Client: How does a binder grip a helical surface where small alanines and a glycine sit among bulky rings and charged arginines? My target is a DUF222 domain-containing protein from Mycobacteriaceae.

Its sequence is: MSSDLSIPIPKSTAHQALTCIDALIEEYRRQRPAGGSRTVGDLLEFREAIAQSMRASRDRTARMGAFTLSRISERLTACAQAEVGPAELQAAMWRTAGRLHRWVAEGTAPPPATRPSSSRAPGLR

The starting minibinder, 76 residues long, is: SIRRLISIISELIYLNRRELSKLFEEFERLLDEQEREGVTEEGTEKIKETFEKILKVFNTIQRLRRIRRRLRAALQ

Backbone model:
């Protein structure tokens, strides 16, 4: 849709997300959820989006939409909060969600600059 | 005046971005600790708490940016 800002993330971070998503899919399939589970469908969609981004890139970064990255981070957070899977997967989900959100935050921020001169309040003097 | 409000909001954005940077540094420190010492209940809780703070500060910055954008548009 319009305005889904493209964010570069490291391919290593994208791979961490794929690993978490694959493990989550396996956990949901092991639990034998009803066919057509919305959660597994969303995870497959996220997996494909990440894989396509990694295949499309020729350097060590993958480009993904900021909204898409936020949705992935939120899904991992929700699953970790619900204690889906073993403790090691839950910890990996927290780690990956935080790293994805970091790149969204950094990618939507202006480039680093000197401290704004307005930090002094000249009108008060 | 609108220009004064824009200046105040820009300072608030700067302060929150500085805090966000500190929180991300702490987050990475906790992740490094987890890699060295393994997963523990206490370490996982600290990681979760730090990430929740990151989300709060990030959302504050986004609200301030929206307000500033509106104020800048009003100067036209």
């Amino acid at each position: 849709m319009s305005s889904d800002l493209s964010i570069p993330i490291p391919k290593s971070t994208a791979h961490q997300a794929l690993t978490c998503i694959d493990a989550l899919i396996e956990e949901y399939r092991r639990q034998r959820p009803a066919g057509g589970s919305r959660t597994v469908g969303d995870l497959l969609e996220f997996r494909e989006a990440i894989a396509q981004s990694m295949r499309a890139s020729r350097d060590r970064t993958a480009r993904m939409g900021a909204f898409t990255l936020s949705r992935i981070s939120e899904r991992l957070t929700a699953c970790a909060q619900a204690e889906v899977g073993p403790a090691e997967l839950q910890a990996a989900m927290w780690r990956t969600a935080g790293r994805l959100h970091r790149w969204v935050a950094e990618g939507t921020a202006p480039p680093p600059a000197t401290r704004p001169s307005s930090s002094r309040a000249p009108g008060l003097r | 005046s609108i220009r004064r409000l824009i200046s105040i909001i820009s300072e608030l954005i700067y302060l929150n971005r500085r805090e966000l940077s500190k929180l991300f540094e702490e987050f990475e420190r906790l992740l490094d600790e987890q890699e060295r010492e393994g997963v523990t209940e206490e370490g996982t809780e600290k990681i979760k708490e730090t990430f929740e703070k990151i989300l709060k500060v990030f959302n504050t910055i986004q609200r301030l940016r929206r307000i500033r954008r509106r104020l800048r548009a009003a100067l036209q």

Consultant: It has to fit that uneven surface while leaving polar groups with partners or access to water. Every structure and outcome here is computed, with no experimental support.

Client: Binder Tyr14, in the first helix, rests against target Arg115 and Pro116. Tighter or looser binding after Tyr14→Arg?

Consultant: Tighter, by prediction, and this variant becomes the current lead. The arginine finds no lasting partner and the binder shifts position, so local contacts don't explain the gain.

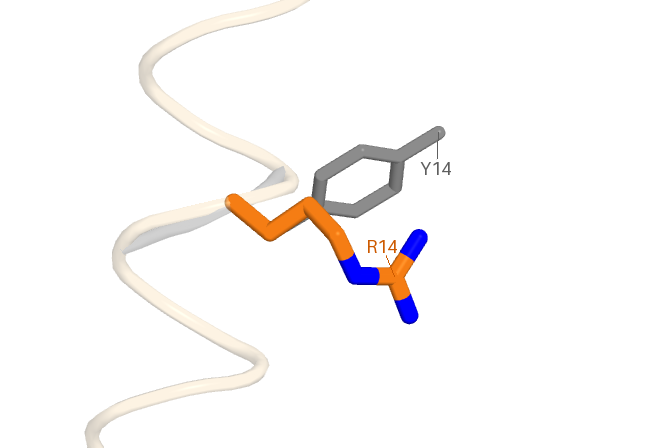
Tyr14→Arg, with the old binder overlaid on the new pose, the old side chain gray and the new orange; target residues, blue in close-ups, are too distant to appear. In every panel, a dashed line is a polar contact in that particular model; only those that persist from model to model count as bonds in the text.

Client: Binder Arg17 now hydrogen-bonds to the backbone of target Ala105. Is the Arg17→His variant an improvement?

Consultant: No, predicted binding is neither better nor worse, so Arg17 stays. Histidine lies against target Ala109 and Pro110, perhaps trading one modest contact for another.

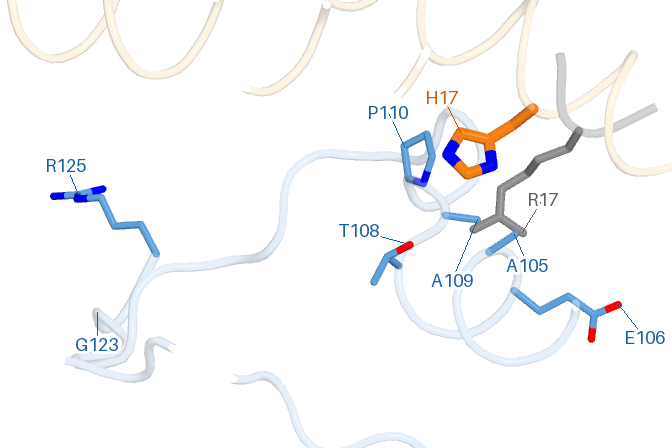
Arg17→His near target Ala105, Ala109 and Pro110.

Client: In the second helix, binder Phe58 covers target His101, Val104 and Ala105. Does Phe58→Arg bring stronger binding than the current lead's?

Consultant: No, modelled binding weakens. Arginine hydrogen-bonds to target His101, but that probably cannot replace a ring's broad nonpolar contact.

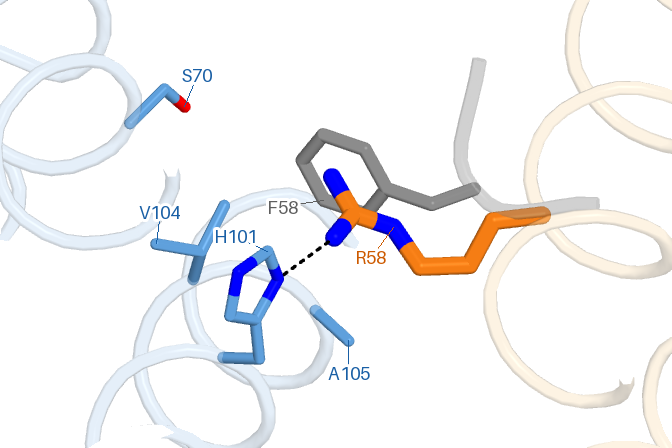
Phe58→Arg beside target His101, Val104 and Ala105.

Client: Binder Phe51, in the same helix, nestles among target Thr77, Trp94, Ala97, Gly98 and His101. Tighter or looser after Phe51→Asn?

Consultant: Far looser in the prediction, with no reliable placement of the binder. A small polar amide seems unable to fill the space that the ring occupies.

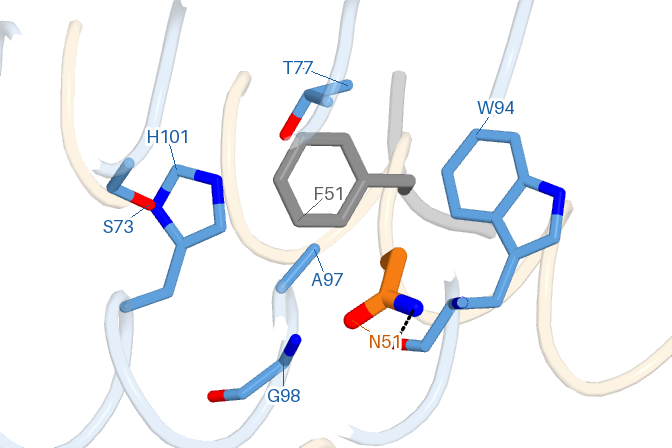
Phe51→Asn with target Thr77, Trp94, Ala97, Gly98 and His101.

Client: Does Phe51→Leu, which keeps that spot hydrophobic, improve binding?

Consultant: No, it is a large predicted regression. Leucine still reaches target Trp94, Ala97 and Gly98 but loses Thr77 and His101, although binder Leu55 picks up Thr77. Spanning this patch apparently takes the ring's size and flatness too.

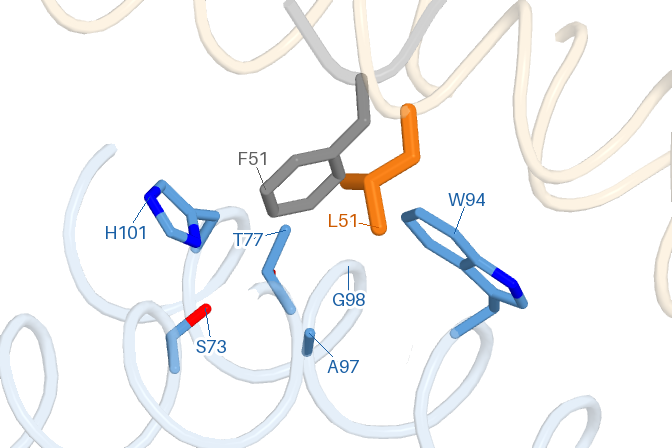
Phe51→Leu among target Thr77, Trp94, Ala97, Gly98 and His101.

Client: From the first helix, binder Phe27 leans on target Trp94 and Gly98. Does Phe27→Ile strengthen binding?

Consultant: No, computed binding weakens sharply, and no trustworthy pose emerges. Glycine has no side chain, so it leaves a hollow that a ring can cover and a shorter, branched isoleucine may not.

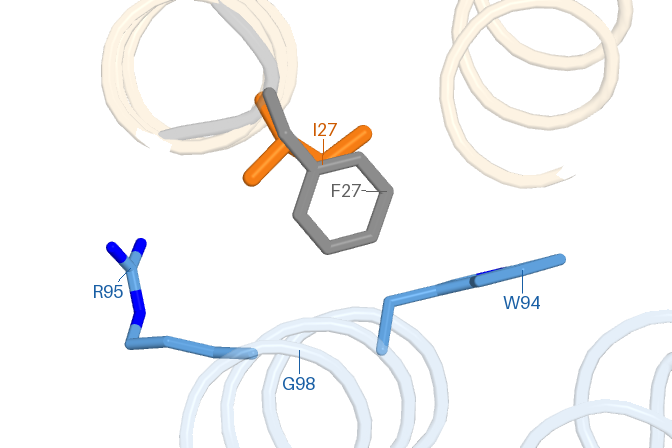
Phe27→Ile overlaid on the earlier pose, with target Trp94, Arg95 and Gly98.

Client: Binder Leu20, also in the first helix, only grazes target Ala105. Tighter or looser after Leu20→His?

Consultant: Tighter, as modelled, so His20 joins Arg14 in the current lead. It hydrogen-bonds to target His101, and the pose shifts. Binder Leu31 gains a backbone hydrogen bond with target Arg95, and binder Lys48 and Ile54 meet target Gln81 and His101 respectively, while binder Glu28 loses its salt bridge to target Arg99. Replacing a marginal contact with a directional bond plausibly helps, though the repositioning may contribute.

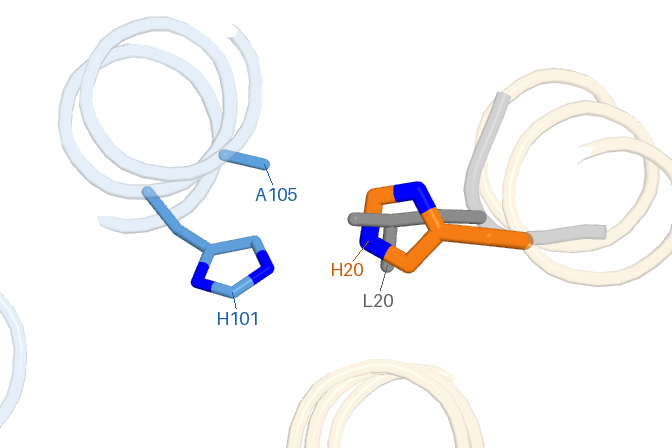
Leu20→His beside target His101 and Ala105.

Client: In this pose binder Phe51 still touches target Thr77, Trp94, Ala97, Gly98 and His101. Is Phe51→Ser an improvement?

Consultant: No, a severe predicted regression, leaving the binder's placement uncertain. Like asparagine and leucine, serine presumably covers too little of the patch.

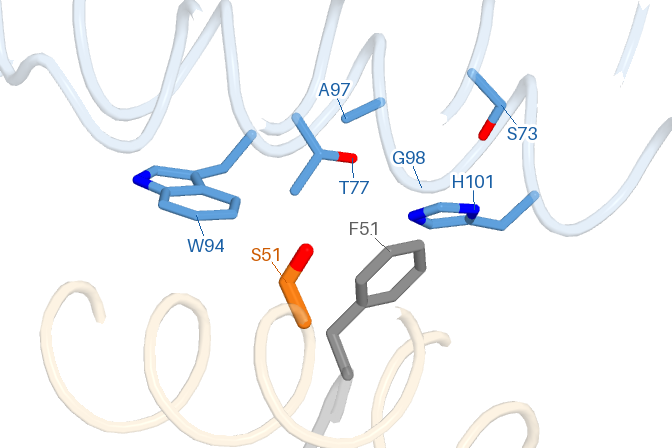
Phe51→Ser with target Thr77, Trp94, Ala97, Gly98 and His101.

Client: Besides its backbone bond, binder Leu31 in the first helix presses on target Trp94 and Arg95. Does Leu31→Val bring stronger binding?

Consultant: Yes, stronger binding is predicted, and Val31 enters the current lead. Valine drops the hydrogen bond but keeps both neighbours and adds target Ala91, which binder Glu35 now touches too. The compact side chain may let this end of the helix settle better. That seems to outweigh binder Phe24 leaving target His101, and binder Lys48 and Phe51 leaving target Trp94.

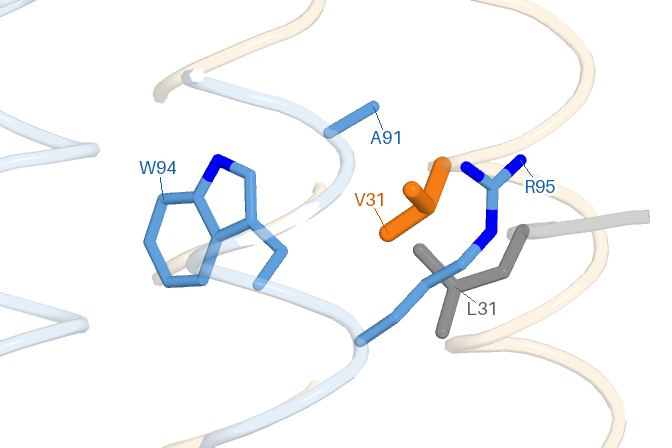
Leu31→Val beside target Ala91, Trp94 and Arg95.

Client: Binder Phe27 now rests on target Trp94. Tighter or looser after Phe27→Tyr?

Consultant: Much looser, by prediction. Tyrosine hydrogen-bonds to the backbone of target Trp94 and touches Gly98. Despite gains elsewhere, binder Val31 loses target Ala91 and Trp94, and binder Asp32 loses its salt bridge to target Arg95. Making room for the hydroxyl probably disturbs the neighbouring fit.

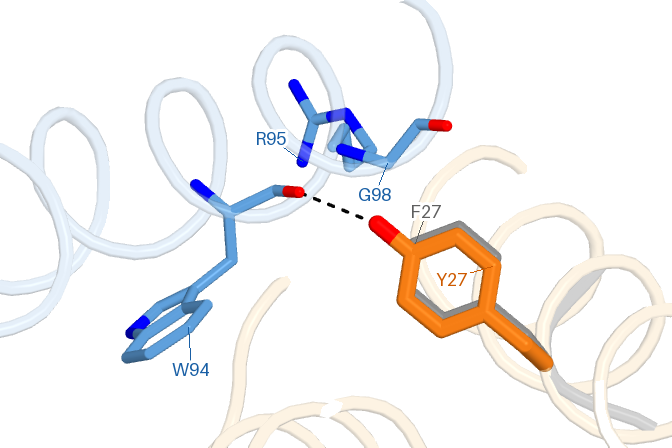
Phe27→Tyr, the old binder overlaid on the new pose, with target Trp94, Arg95 and Gly98.

Client: Binder Arg17 has no steady partner in the current lead. Does the Arg17→Val variant improve binding?

Consultant: No, computed binding is about the same. Valine merely brushes target Arg125, likely too lightly to matter.

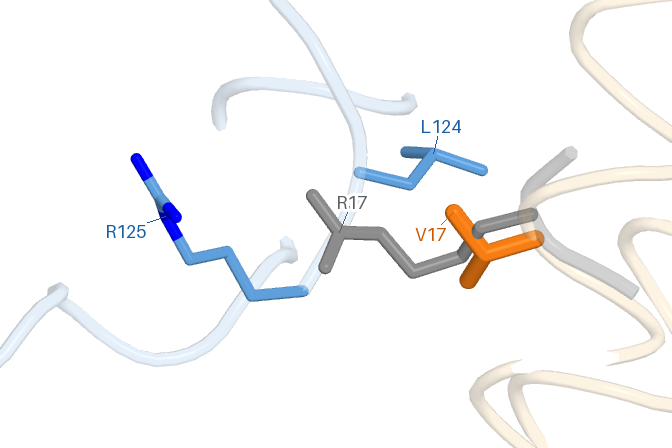
Arg17→Val near target Leu124 and Arg125.

Client: Does Arg17→Asn, at that same unengaged position, make binding stronger?

Consultant: No, it is predicted to match the current lead. Asparagine hydrogen-bonds to the backbone of target Gly123, near the chain's end, where competing water may cancel the benefit.

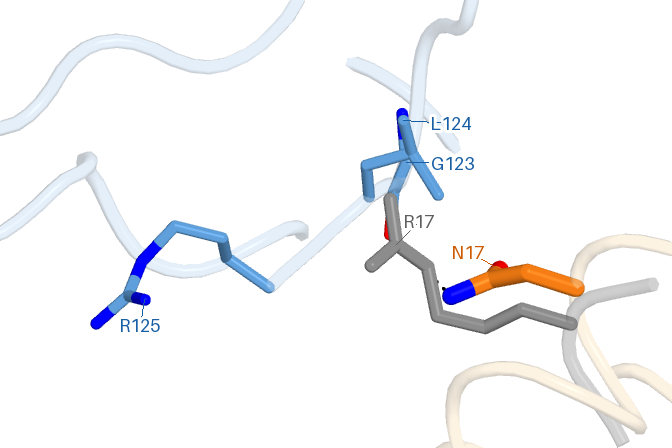
Arg17→Asn near target Gly123, Leu124 and Arg125.

Client: Tighter or looser after Arg17→Lys, which keeps the unpartnered arginine's charge?

Consultant: Neither, really, in the prediction, so Arg17 remains. Lysine lies along target Arg125 and hydrogen-bonds to its backbone, while binder Phe24 meets target His101 and binder Glu28 pairs with target Arg102. Position 17 seems to contribute little with any of these side chains.

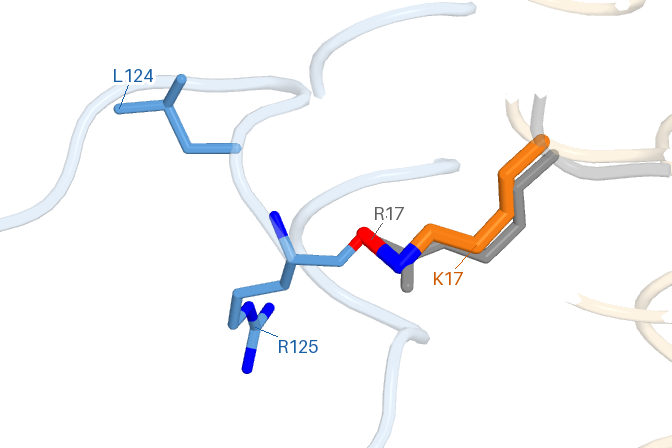
Arg17→Lys near target Leu124 and Arg125.

Client: Binder Arg68, in the second helix, just skims target Pro110. Is Arg68→Glu an improvement?

Consultant: No, a modelled regression. Glutamate holds no steady contact, although binder Phe24 regains target His101. The contacts hardly explain the loss; the charge reversal may act at longer range or within the binder.

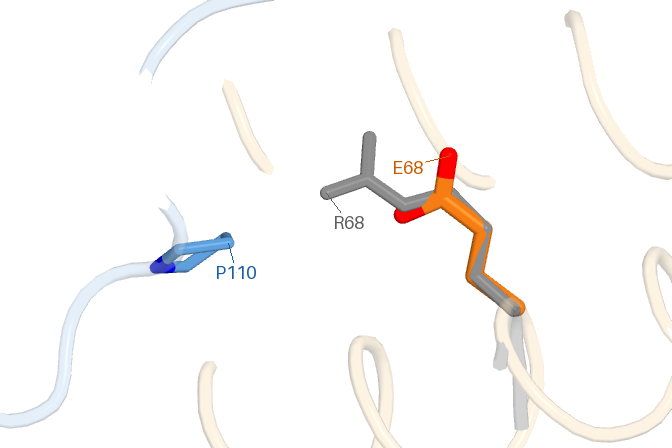
Arg68→Glu near target Pro110.

Client: Does Phe27→Gln, replacing the binder ring that lies on target Trp94, bring stronger binding?

Consultant: No, expected binding weakens greatly. Glutamine has no lasting partner and the pose shifts. Some contacts form elsewhere, but binder His20, Phe24 and Val31 lose target His101, Gly98 and Ala91 respectively. Taken with isoleucine and tyrosine, this suggests that a plain nonpolar ring keeps the helix seated.

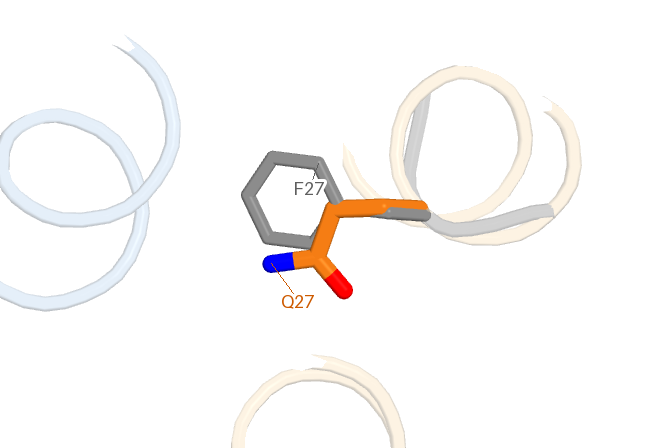
Phe27→Gln, the old binder overlaid on the new pose, with no target residue close enough to draw.

Client: Binder Glu35, in the first helix, touches target Ala91 and forms a salt bridge with Arg95. Tighter or looser after Glu35→Met?

Consultant: Looser, as computed. Methionine lies against target Ala91, Ala92 and Arg95, while binder Val31 loses target Trp94. The added nonpolar contact probably doesn't repay the missing charge pair.

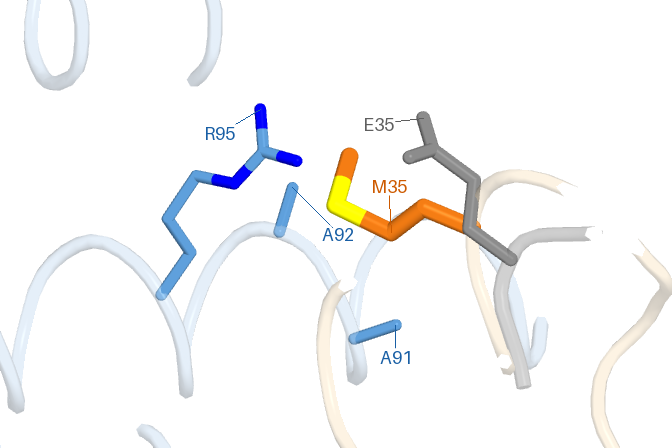
Glu35→Met, the old binder overlaid on the new pose, with target Ala91, Ala92 and Arg95.

Client: Binder Ile47 meets target Trp94 from the second helix. Does the Ile47→Trp variant represent an improvement?

Consultant: No, a large predicted regression. The new ring reaches target Ala91 as well as Trp94, and binder Lys48 trades target Gln81 for Glu83 and Trp94. Meanwhile binder Phe51 loses target Ala97, and binder Leu55 loses target His101. The bulk may lever the second helix out of place.

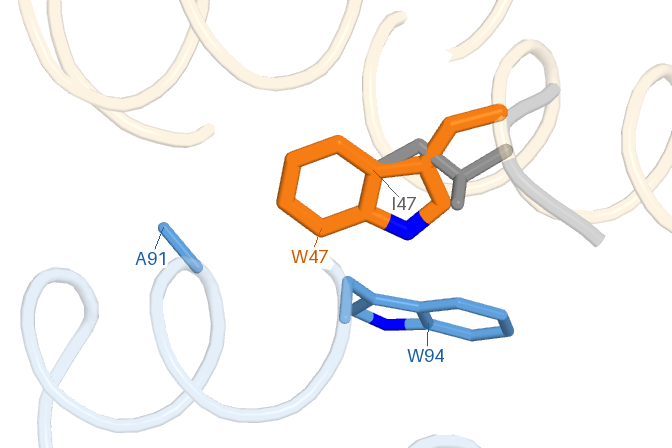
Ile47→Trp beside target Ala91 and Trp94.

Client: Binder Phe24, in the first helix, sits against target Gly98 and Arg102. Does Phe24→Trp bind more strongly than the current lead?

Consultant: No, modelled binding is far weaker. Tryptophan keeps those neighbours and adds target His101, but the binder moves. Despite new contacts elsewhere, binder Val31 loses target Trp94, binder Asp32 its salt bridge to target Arg95, and binder Glu35 its contact with target Ala91. The larger ring seems to fit at the expense of residues farther along the helix.

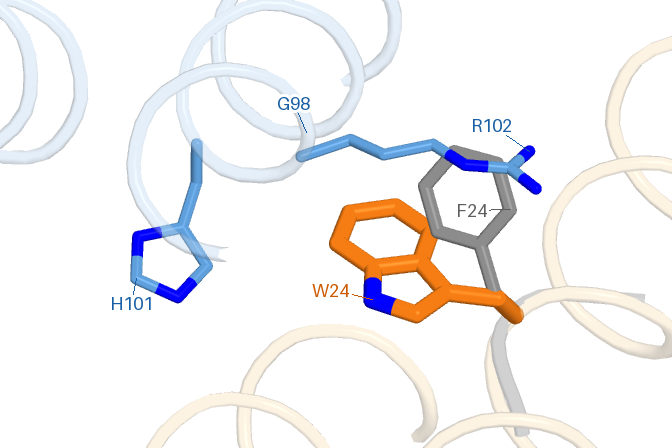
Phe24→Trp, the old binder overlaid on the new pose, with target Gly98, His101 and Arg102.

Client: Which design comes out best overall?

Consultant: Tyr14→Arg/Leu20→His/Leu31→Val, which is predicted to bind far better than the start and has a confidently modelled interface.

Its sequence is: SIRRLISIISELIRLNRREHSKLFEEFERLVDEQEREGVTEEGTEKIKETFEKILKVFNTIQRLRRIRRRLRAALQ

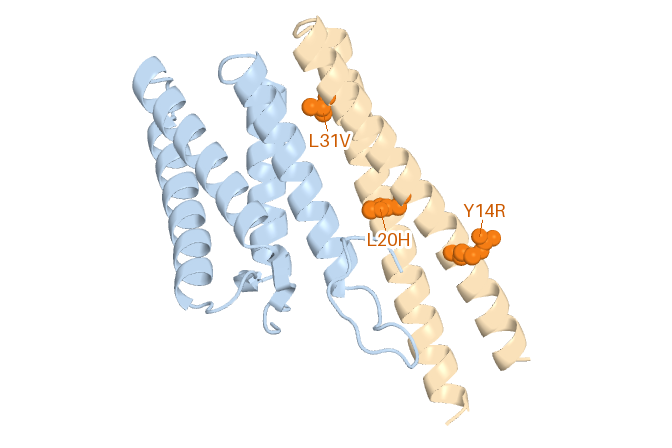
The whole final complex, with the target pale blue, the binder pale orange and the side chains changed by Tyr14→Arg/Leu20→His/Leu31→Val as orange spheres.

Client: So what does this target want from a binder?

Consultant: The predictions favor phenylalanines at binder positions 24, 27, 51 and 58, covering the target helix from Trp94 through Gly98 to Ala105. Around them, they favor histidine at 20 to hydrogen-bond with target His101, compact valine at 31 and isoleucine at 47 against target Trp94, and glutamate at 35, which joins binder Asp32 in pairing with target Arg95. Arginine is preferred over tyrosine at binder position 14 and over glutamate at 68, for unclear reasons, while 17 tolerates every swap tried.

They disfavor replacing the binder's rings at 27, 51 or 58 with nonaromatic side chains, adding a hydroxyl at 27, enlarging 24 or 47 to tryptophan, and giving up the charge at 35. On this surface, a new contact appears to be worth little if it unseats the residues around it.